Minibinder design against a Burkholderia TonB C-terminal domain-containing protein

Target sequence: MPAATAGERPDDTTPHAMPDAGQTRVESPVSAAPAQPRFVAHPECALVTPDYPPQSLRTGEHGTALVELETDAAGRVIAARVVTGSGYPRLDAAAREAALASRCAPYLENGVRSPMRARVPITFNLDE

Starting binder sequence: QPPDRYSIELQVIARDGGSLEEFLERVRRQDEAAYGGRYDVYVEIVEEVSPNVVLLRLTFRRRQ

The two are predicted to dock like this:
């Protein structure tokens, strides 16, 4: 009687133990697409009010910063940069930080939540 | 010397009726953190950019 008491499989002479030889396929991670989110002309965003920098108030700095923001599919702002500056780095930084702290309504493309980019102006005025 | 009055203009969502009060509360907290609550905040709608988006002007006026 051959010795069949070991739970060992028959001698497969495969010399290289491939770790994953007989396993089911795991769902692959999705490939990153080269995604440039669409520009949205009228983003529905709840912008955070920037702080008017105290040094800018003292020195009379004012102007408009045009900030480009990018959201994920849930409307969370994940990136912001100033594309047209106010003329003053302090104002531009305050505007960028406010955009980064902001949140937008999810953008719907064909009924599907999608990332988006938008440009929003933020104006710092001195009334006196 | 900090000015007696200054303003900031930005776009916000208009349709969320409760969101204006939350927006103003956030602005008040920011002013308290930055300036110790030295300013009263007033809001006006400058224009309607689209049906759901308005341009607000927040005016900060120094308290007595």
């Amino acid at each position: 009687m051959p010795a069949a008491t070991a739970g060992e499989r028959p001698d497969d002479t495969t010399p290289h133990a491939m770790p994953d030889a007989g396993q089911t396929r795991v769902e692959s991670p999705v490939s990153a697409a080269p995604a440039q989110p669409r520009f949205v002309a009228h983003p529905e965003c709840a912008l955070v009010t920037p702080d008017y920098p105290p040094q800018s108030l003292r020195t009379g700095e004012h102007g408009t910063a045009l900030v480009e923001l990018e959201t994920d599919a849930a409307g969370r702002v994940i990136a912001a940069r100033v594309v047209t500056g106010s003329g003053y780095p302090r104002l531009d930084a305050a505007a960028r930080e406010a955009a980064l702290a902001s949140r937008c309504a999810p953008y719907l493309e064909n009924g599907v939540r999608s990332p988006m980019r938008a440009r929003v102006p933020i104006t710092f005025n001195l009334d006196e | 010397q900090p000015p007696d009055r200054y303003s900031i203009e930005l776009q916000v969502i208009a349709r969320d009726g409760g969101s204006l009060e939350e927006f103003l509360e956030r602005v008040r907290r920011q002013d308290e953190a930055a300036y110790g609550g030295r300013y009263d905040v007033y809001v006006e709608i400058v224009e309607e950019v689209s049906p759901n988006v308005v341009l607000l002007r927040l005016t900060f006026r120094r308290r007595q």

The structures and binding effects here are model predictions, and experiments might show something different.

1. Changing Q to P at binder position 11 gives a predicted gain. Q11, in the binder's first strand, only grazes target C45, L47, V120 and P121, whereas proline rests against L47, V120 and P121. Its compact, nonpolar ring probably suits this hydrophobic patch better than a polar amide. This mutant becomes the parent sequence.

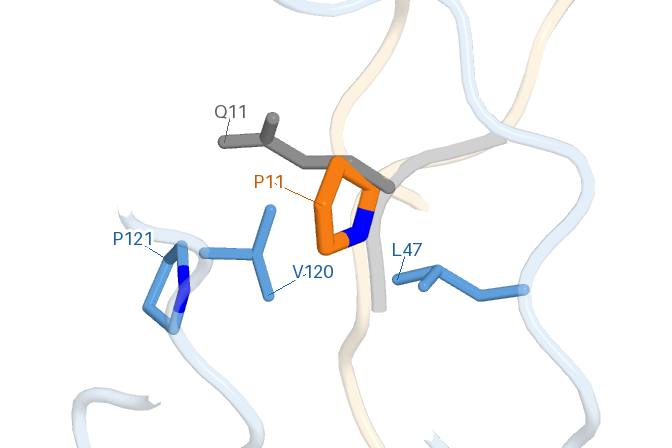
Q to P at position 11, with the old side chain gray, the new one orange, and target L47, V120 and P121 blue. These views use one predicted model apiece and draw its polar contacts as dashes; the discussion ignores those that don't recur across predictions.

2. P to L at position 11, together with I to T at position 13, comes out behind in the prediction. Leucine keeps target V120 and P121 but loses L47. Threonine stays against target E44 and trades packing with C45 for a hydrogen bond to its backbone, while binder L58 picks up target T49. This mutant alone cannot show which change is responsible, and neither is kept.

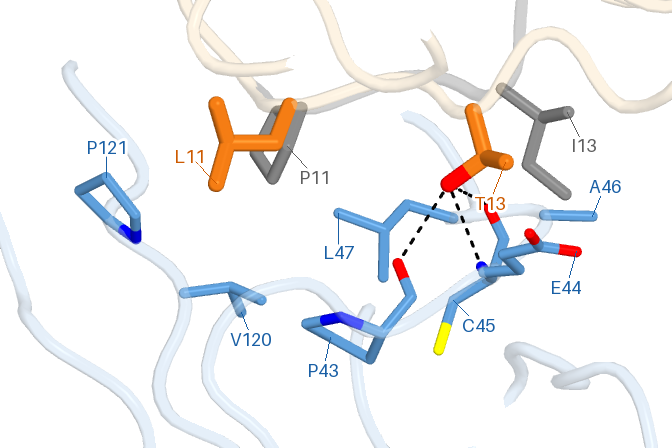
P to L at position 11 and I to T at position 13, near target E44, C45, L47, V120 and P121.

3. On its own, I to T at position 13 scores about level with the parent sequence, which is retained. Like isoleucine, threonine lies against target E44 and C45, and its backbone now hydrogen-bonds to that of C45. The previous loss therefore seems to come from position 11.

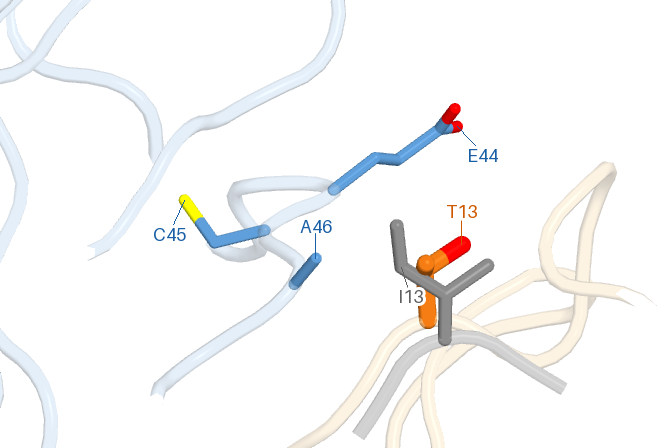
I to T at position 13, beside target E44, C45 and A46.

4. Combining P to S at position 2 with P to L at position 11 brings a large predicted loss. Position 2, in the binder's N-terminal loop, has no lasting target contact as either residue. L11 touches only target P121, giving up L47 and V120. The poorer packing plausibly contributes, though the contacts leave the serine's part unclear. Both changes are dropped.

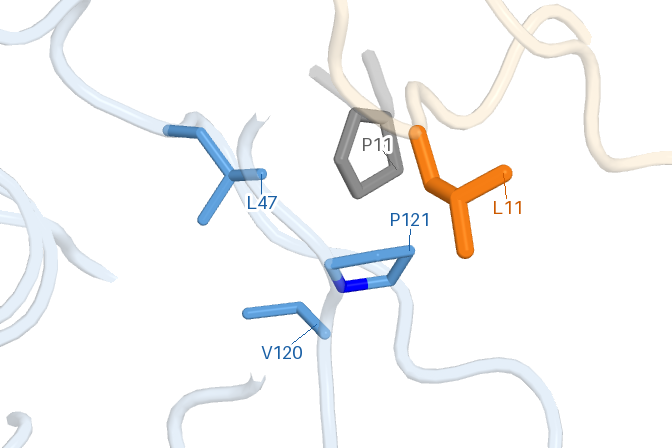
P to L at position 11, with target L47, V120 and P121.

5. With only P to L at position 11, the binder is predicted to bind more weakly. Leucine again reaches target V120 and P121 but misses L47. Hydrophobicity alone appears insufficient here, and proline's shape or its restraint on the backbone may be what fits the patch. P11 stays.

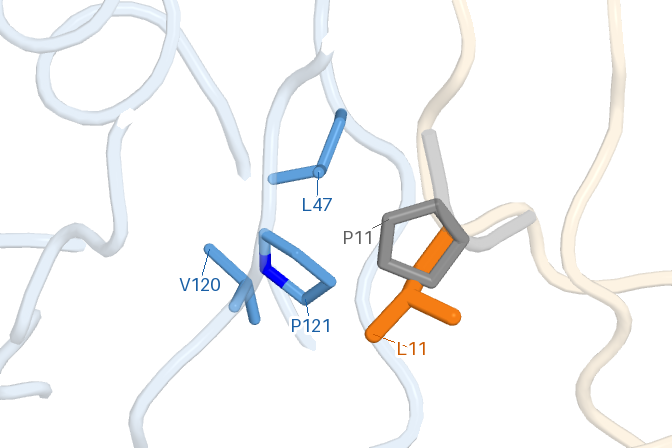
P to L at position 11, near target L47, V120 and P121.

6. I to L at position 8 leaves the prediction essentially unchanged. Both isomers sit in the first strand against target P50, and leucine also reaches F124. They seem to serve this nonpolar surface about equally, and the parent sequence keeps I8.

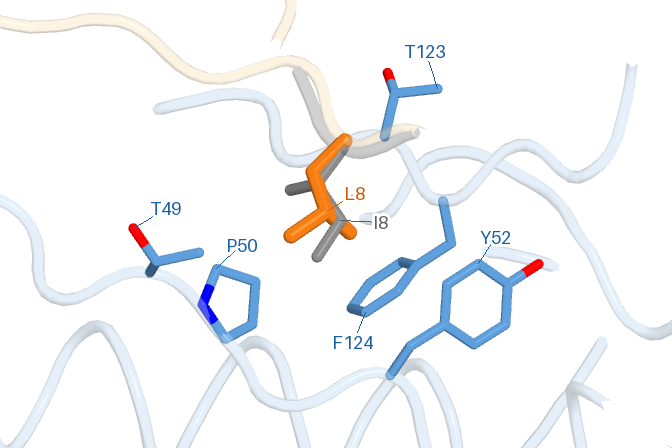
I to L at position 8, with target P50, Y52 and F124.

7. The mutant with R to N at position 5 and I to R at position 8 is far inferior by the score and is discarded. In the parent sequence, R5 brushes target L126 and D127, and I8 lies against target P50. The mutant cannot be placed reliably on the target, so its contacts are unknown. A charge at the nonpolar position 8 site may be costly, but the two changes cannot be separated.

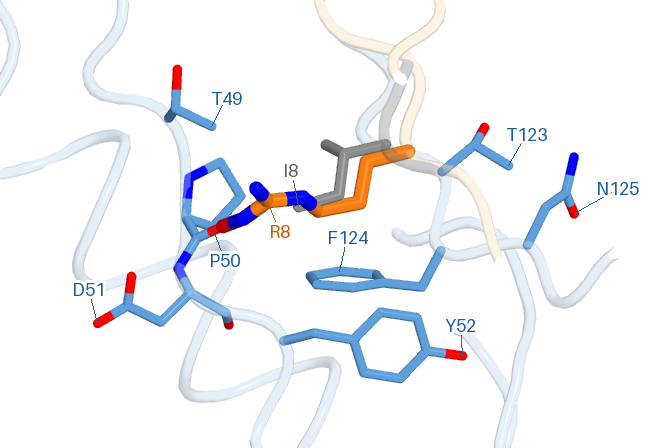
I to R at position 8, with target T49, P50, Y52 and F124.

8. P to S at position 2, paired with I to M at position 13, comes out ahead in the prediction. S2 lightly touches target L57 and R58, where proline had no consistent contact. M13 keeps the packing against target E44 and C45 and adds a backbone hydrogen bond with C45. Elsewhere, binder I8 gains contact with target T49, and the binder helix forms hydrogen bonds from D31 to target T49 and from Y35 to target D51. The interface may be settling more closely overall, though neither change can be credited alone. Both enter the parent sequence.

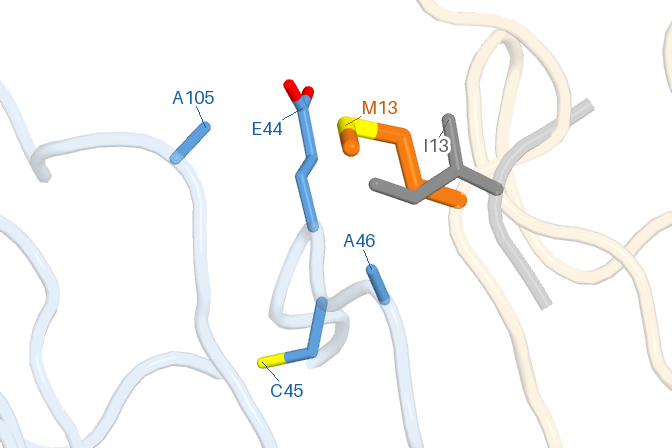
I to M at position 13, near target E44, C45, A46 and A105.

9. After D to E at position 31, the binder is predicted to bind more tightly. Either acid at this helix position touches and hydrogen-bonds to target T49. Binder V49 replaces V53 against target H42, and binder R5 loses its salt bridge to target D127. Glutamate's extra length may allow a more relaxed approach to T49, but the contacts do not clearly explain the gain. E31 is carried forward.

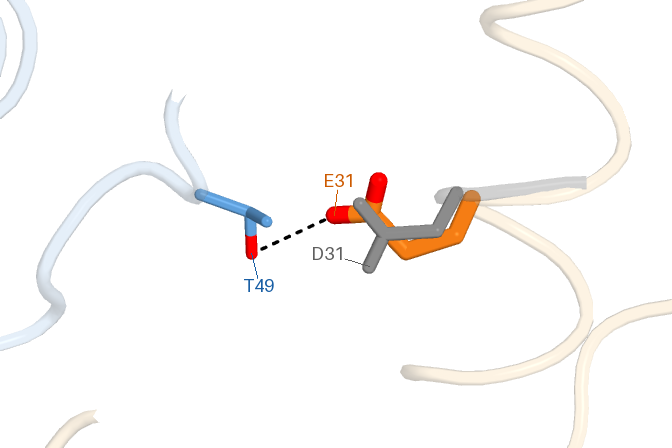
D to E at position 31, beside target T49.

10. L to I at position 10 makes no appreciable difference to the score. This first-strand residue keeps target L47 and adds T49 and I122. Binder E9 also meets target T123, while binder L58 loses target T49. The packing may be redistributed more than improved, and L10 remains.

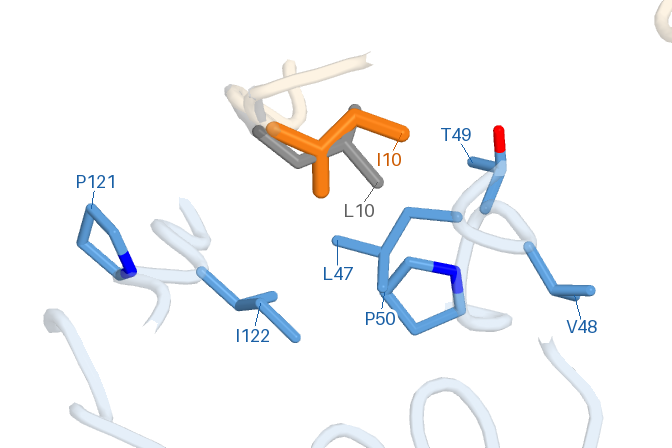
L to I at position 10, among target L47, T49, P50 and I122.

11. The prediction is about even for V to R at position 12. Valine, in the first strand, skims target C45 and L47, while the longer arginine lies along A46 and L47. It forms no salt bridge, so its charge appears to be merely tolerated. The change is not adopted.

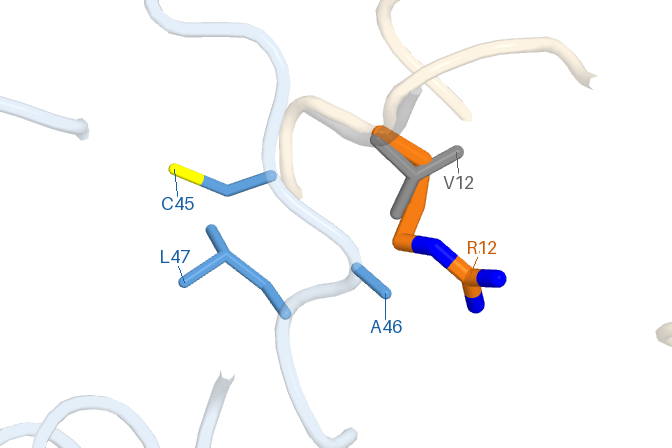
V to R at position 12, with target C45, A46 and L47.

12. L to Y at position 10 yields neither a predicted gain nor a loss. Tyrosine retains target L47, extends to T49 and P50, and hydrogen-bonds to T49. However, binder I8, P11 and V49 lose their contacts with target T49, L47 and H42, respectively. The larger ring may gain ground at its neighbors' expense, and the parent sequence stands.

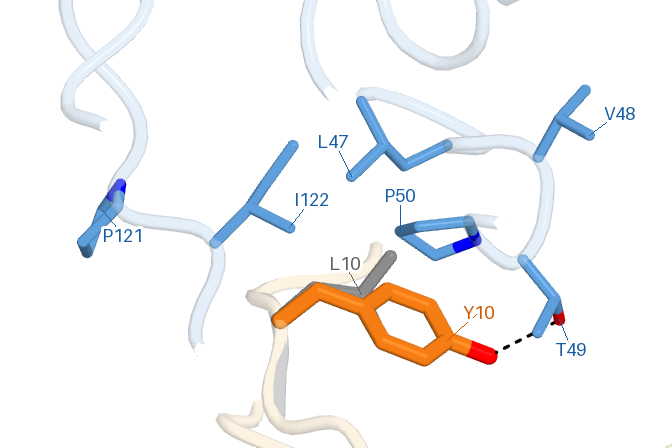
L to Y at position 10, near target L47, T49 and P50.

13. With P to M at position 3, predicted binding stays much the same. Proline in this loop leans on target L57, and methionine covers R58 of the same target helix too. Binder R5 also regains its salt bridge to target D127. These additions may be too exposed to count for much, and P3 is retained.

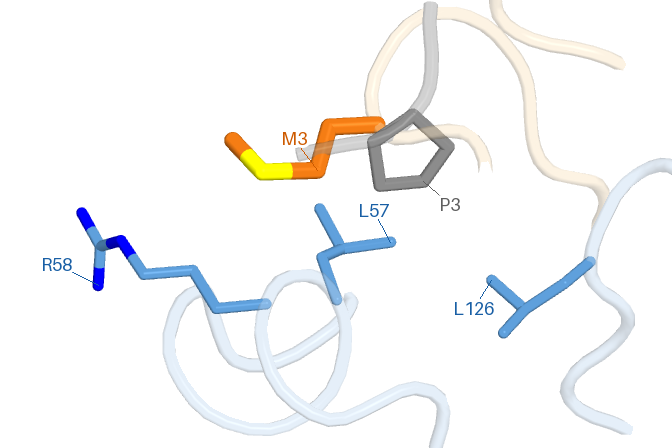
P to M at position 3, with target L57, R58 and L126.

14. S to K at position 50, in the second strand, roughly ties with the parent sequence. Serine simply touches target H42, whereas lysine also hydrogen-bonds to the H42 backbone and reaches target E44 to form a salt bridge. The cost of ordering and desolvating a lysine could offset these bonds, as could the loss of contact between binder L58 and target T49. S50 stays.

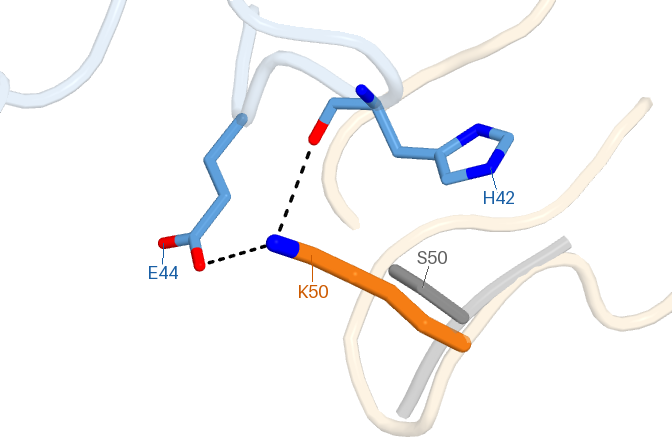
S to K at position 50, beside target H42 and E44.

15. L to G at position 58 falls far behind in the prediction. Leucine reaches from the third strand to target T49, and glycine makes no lasting target contact. Other mutants lose that contact with no net penalty, so it is unlikely to be the whole explanation. Glycine is a poor strand former, and removing the side chain may also weaken the binder's own packing. L58 is kept.

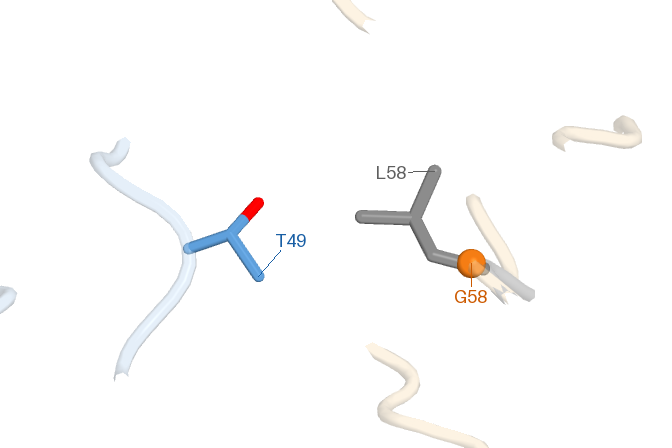
L to G at position 58, near target T49.

16. A predicted loss follows from V to R at position 53, in the third strand. Valine rests against target E44; arginine forms a salt bridge with it, touches target H42 and hydrogen-bonds to the H42 backbone. Meanwhile, binder M13 loses both its packing and its backbone hydrogen bond with target C45, and binder S50 loses target H42. The bulky side chain seems to disturb more than it adds, so V53 remains.

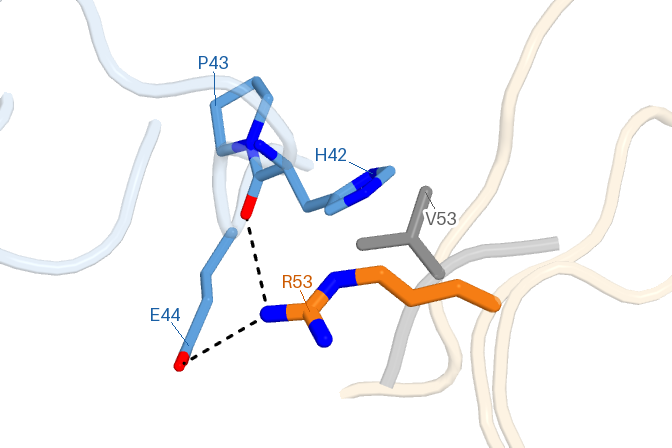
V to R at position 53, with target H42, P43 and E44.

17. By the score, L to H at position 10 is on a par with the parent sequence. Histidine keeps target L47, adds T49 and I122, and hydrogen-bonds to T49. Binder E31 loses its own hydrogen bond to T49, and binder P11 loses target L47. This again looks like an exchange of contacts, and the change is not kept.

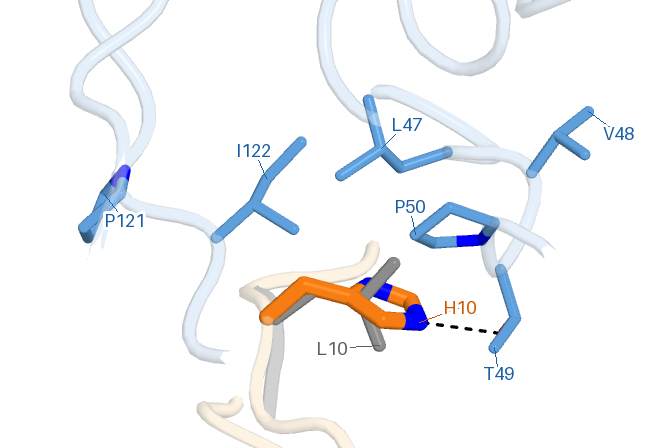
L to H at position 10, among target L47, T49 and I122.

18. I to Y at position 8, together with E to Y at position 31, is predicted to bind much more weakly. Y8 keeps target P50 and F124, swaps T49 for Y52, and hydrogen-bonds to the backbones of P50 and Y52. Y31 touches and hydrogen-bonds to target T49, as glutamate does. Binder Y35 loses its hydrogen bond to target D51, and binder L58 loses target T49. Two large rings may crowd this region, but neither can be blamed individually. Both changes are dropped.

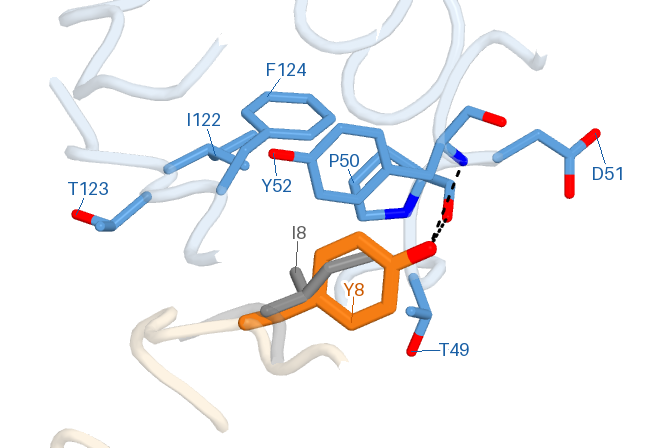
I to Y at position 8, with target T49, P50, Y52 and F124.

The best design overall is mutant 9, which is far superior to the starting binder by the score and has a confidently predicted interface. It carries P to S at position 2, Q to P at position 11, I to M at position 13 and D to E at position 31.

Final binder sequence: QSPDRYSIELPVMARDGGSLEEFLERVRRQEEAAYGGRYDVYVEIVEEVSPNVVLLRLTFRRRQ

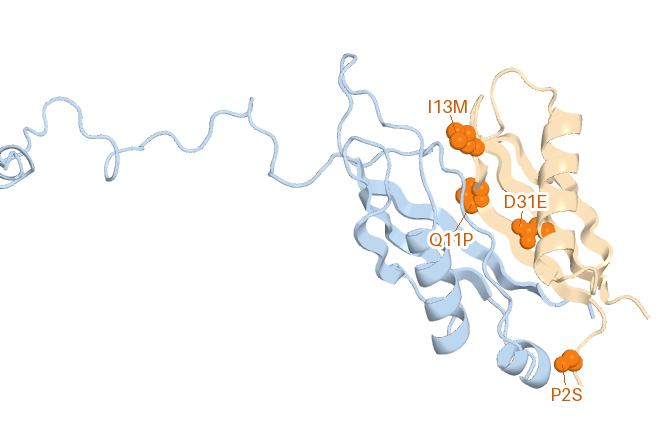
The final complex, with the target pale blue, the binder pale orange, and side chains that differ from the start as orange spheres.

The predictions favor a binder whose first strand carries most of the interface, with backbone hydrogen bonds from S7, E9 and M13 to target N125, T123 and C45, respectively, and with Y6 against target Y52 and L57. At position 11, proline is preferred to glutamine or leucine for the patch formed by target L47, V120 and P121. Position 8 accepts isoleucine or leucine against target P50, while position 10 takes leucine, isoleucine, tyrosine or histidine about equally against target L47. Methionine at 13 is favored in combination with serine at 2. Away from that strand, the predictions prefer glutamate to aspartate at 31 and leucine to glycine at 58, both facing target T49, and valine to arginine at 53 beside target E44.

The predictions also argue against pairing asparagine at 5 with arginine at 8, and against tyrosines at both 8 and 31. Extra contacts from positions 3, 10, 12 and 50 bring no computed benefit, and new salt bridges or hydrogen bonds do not by themselves signal a better design. What appears to be favored is a side chain that fits its own site while leaving its neighbors' packing and backbone bonds intact.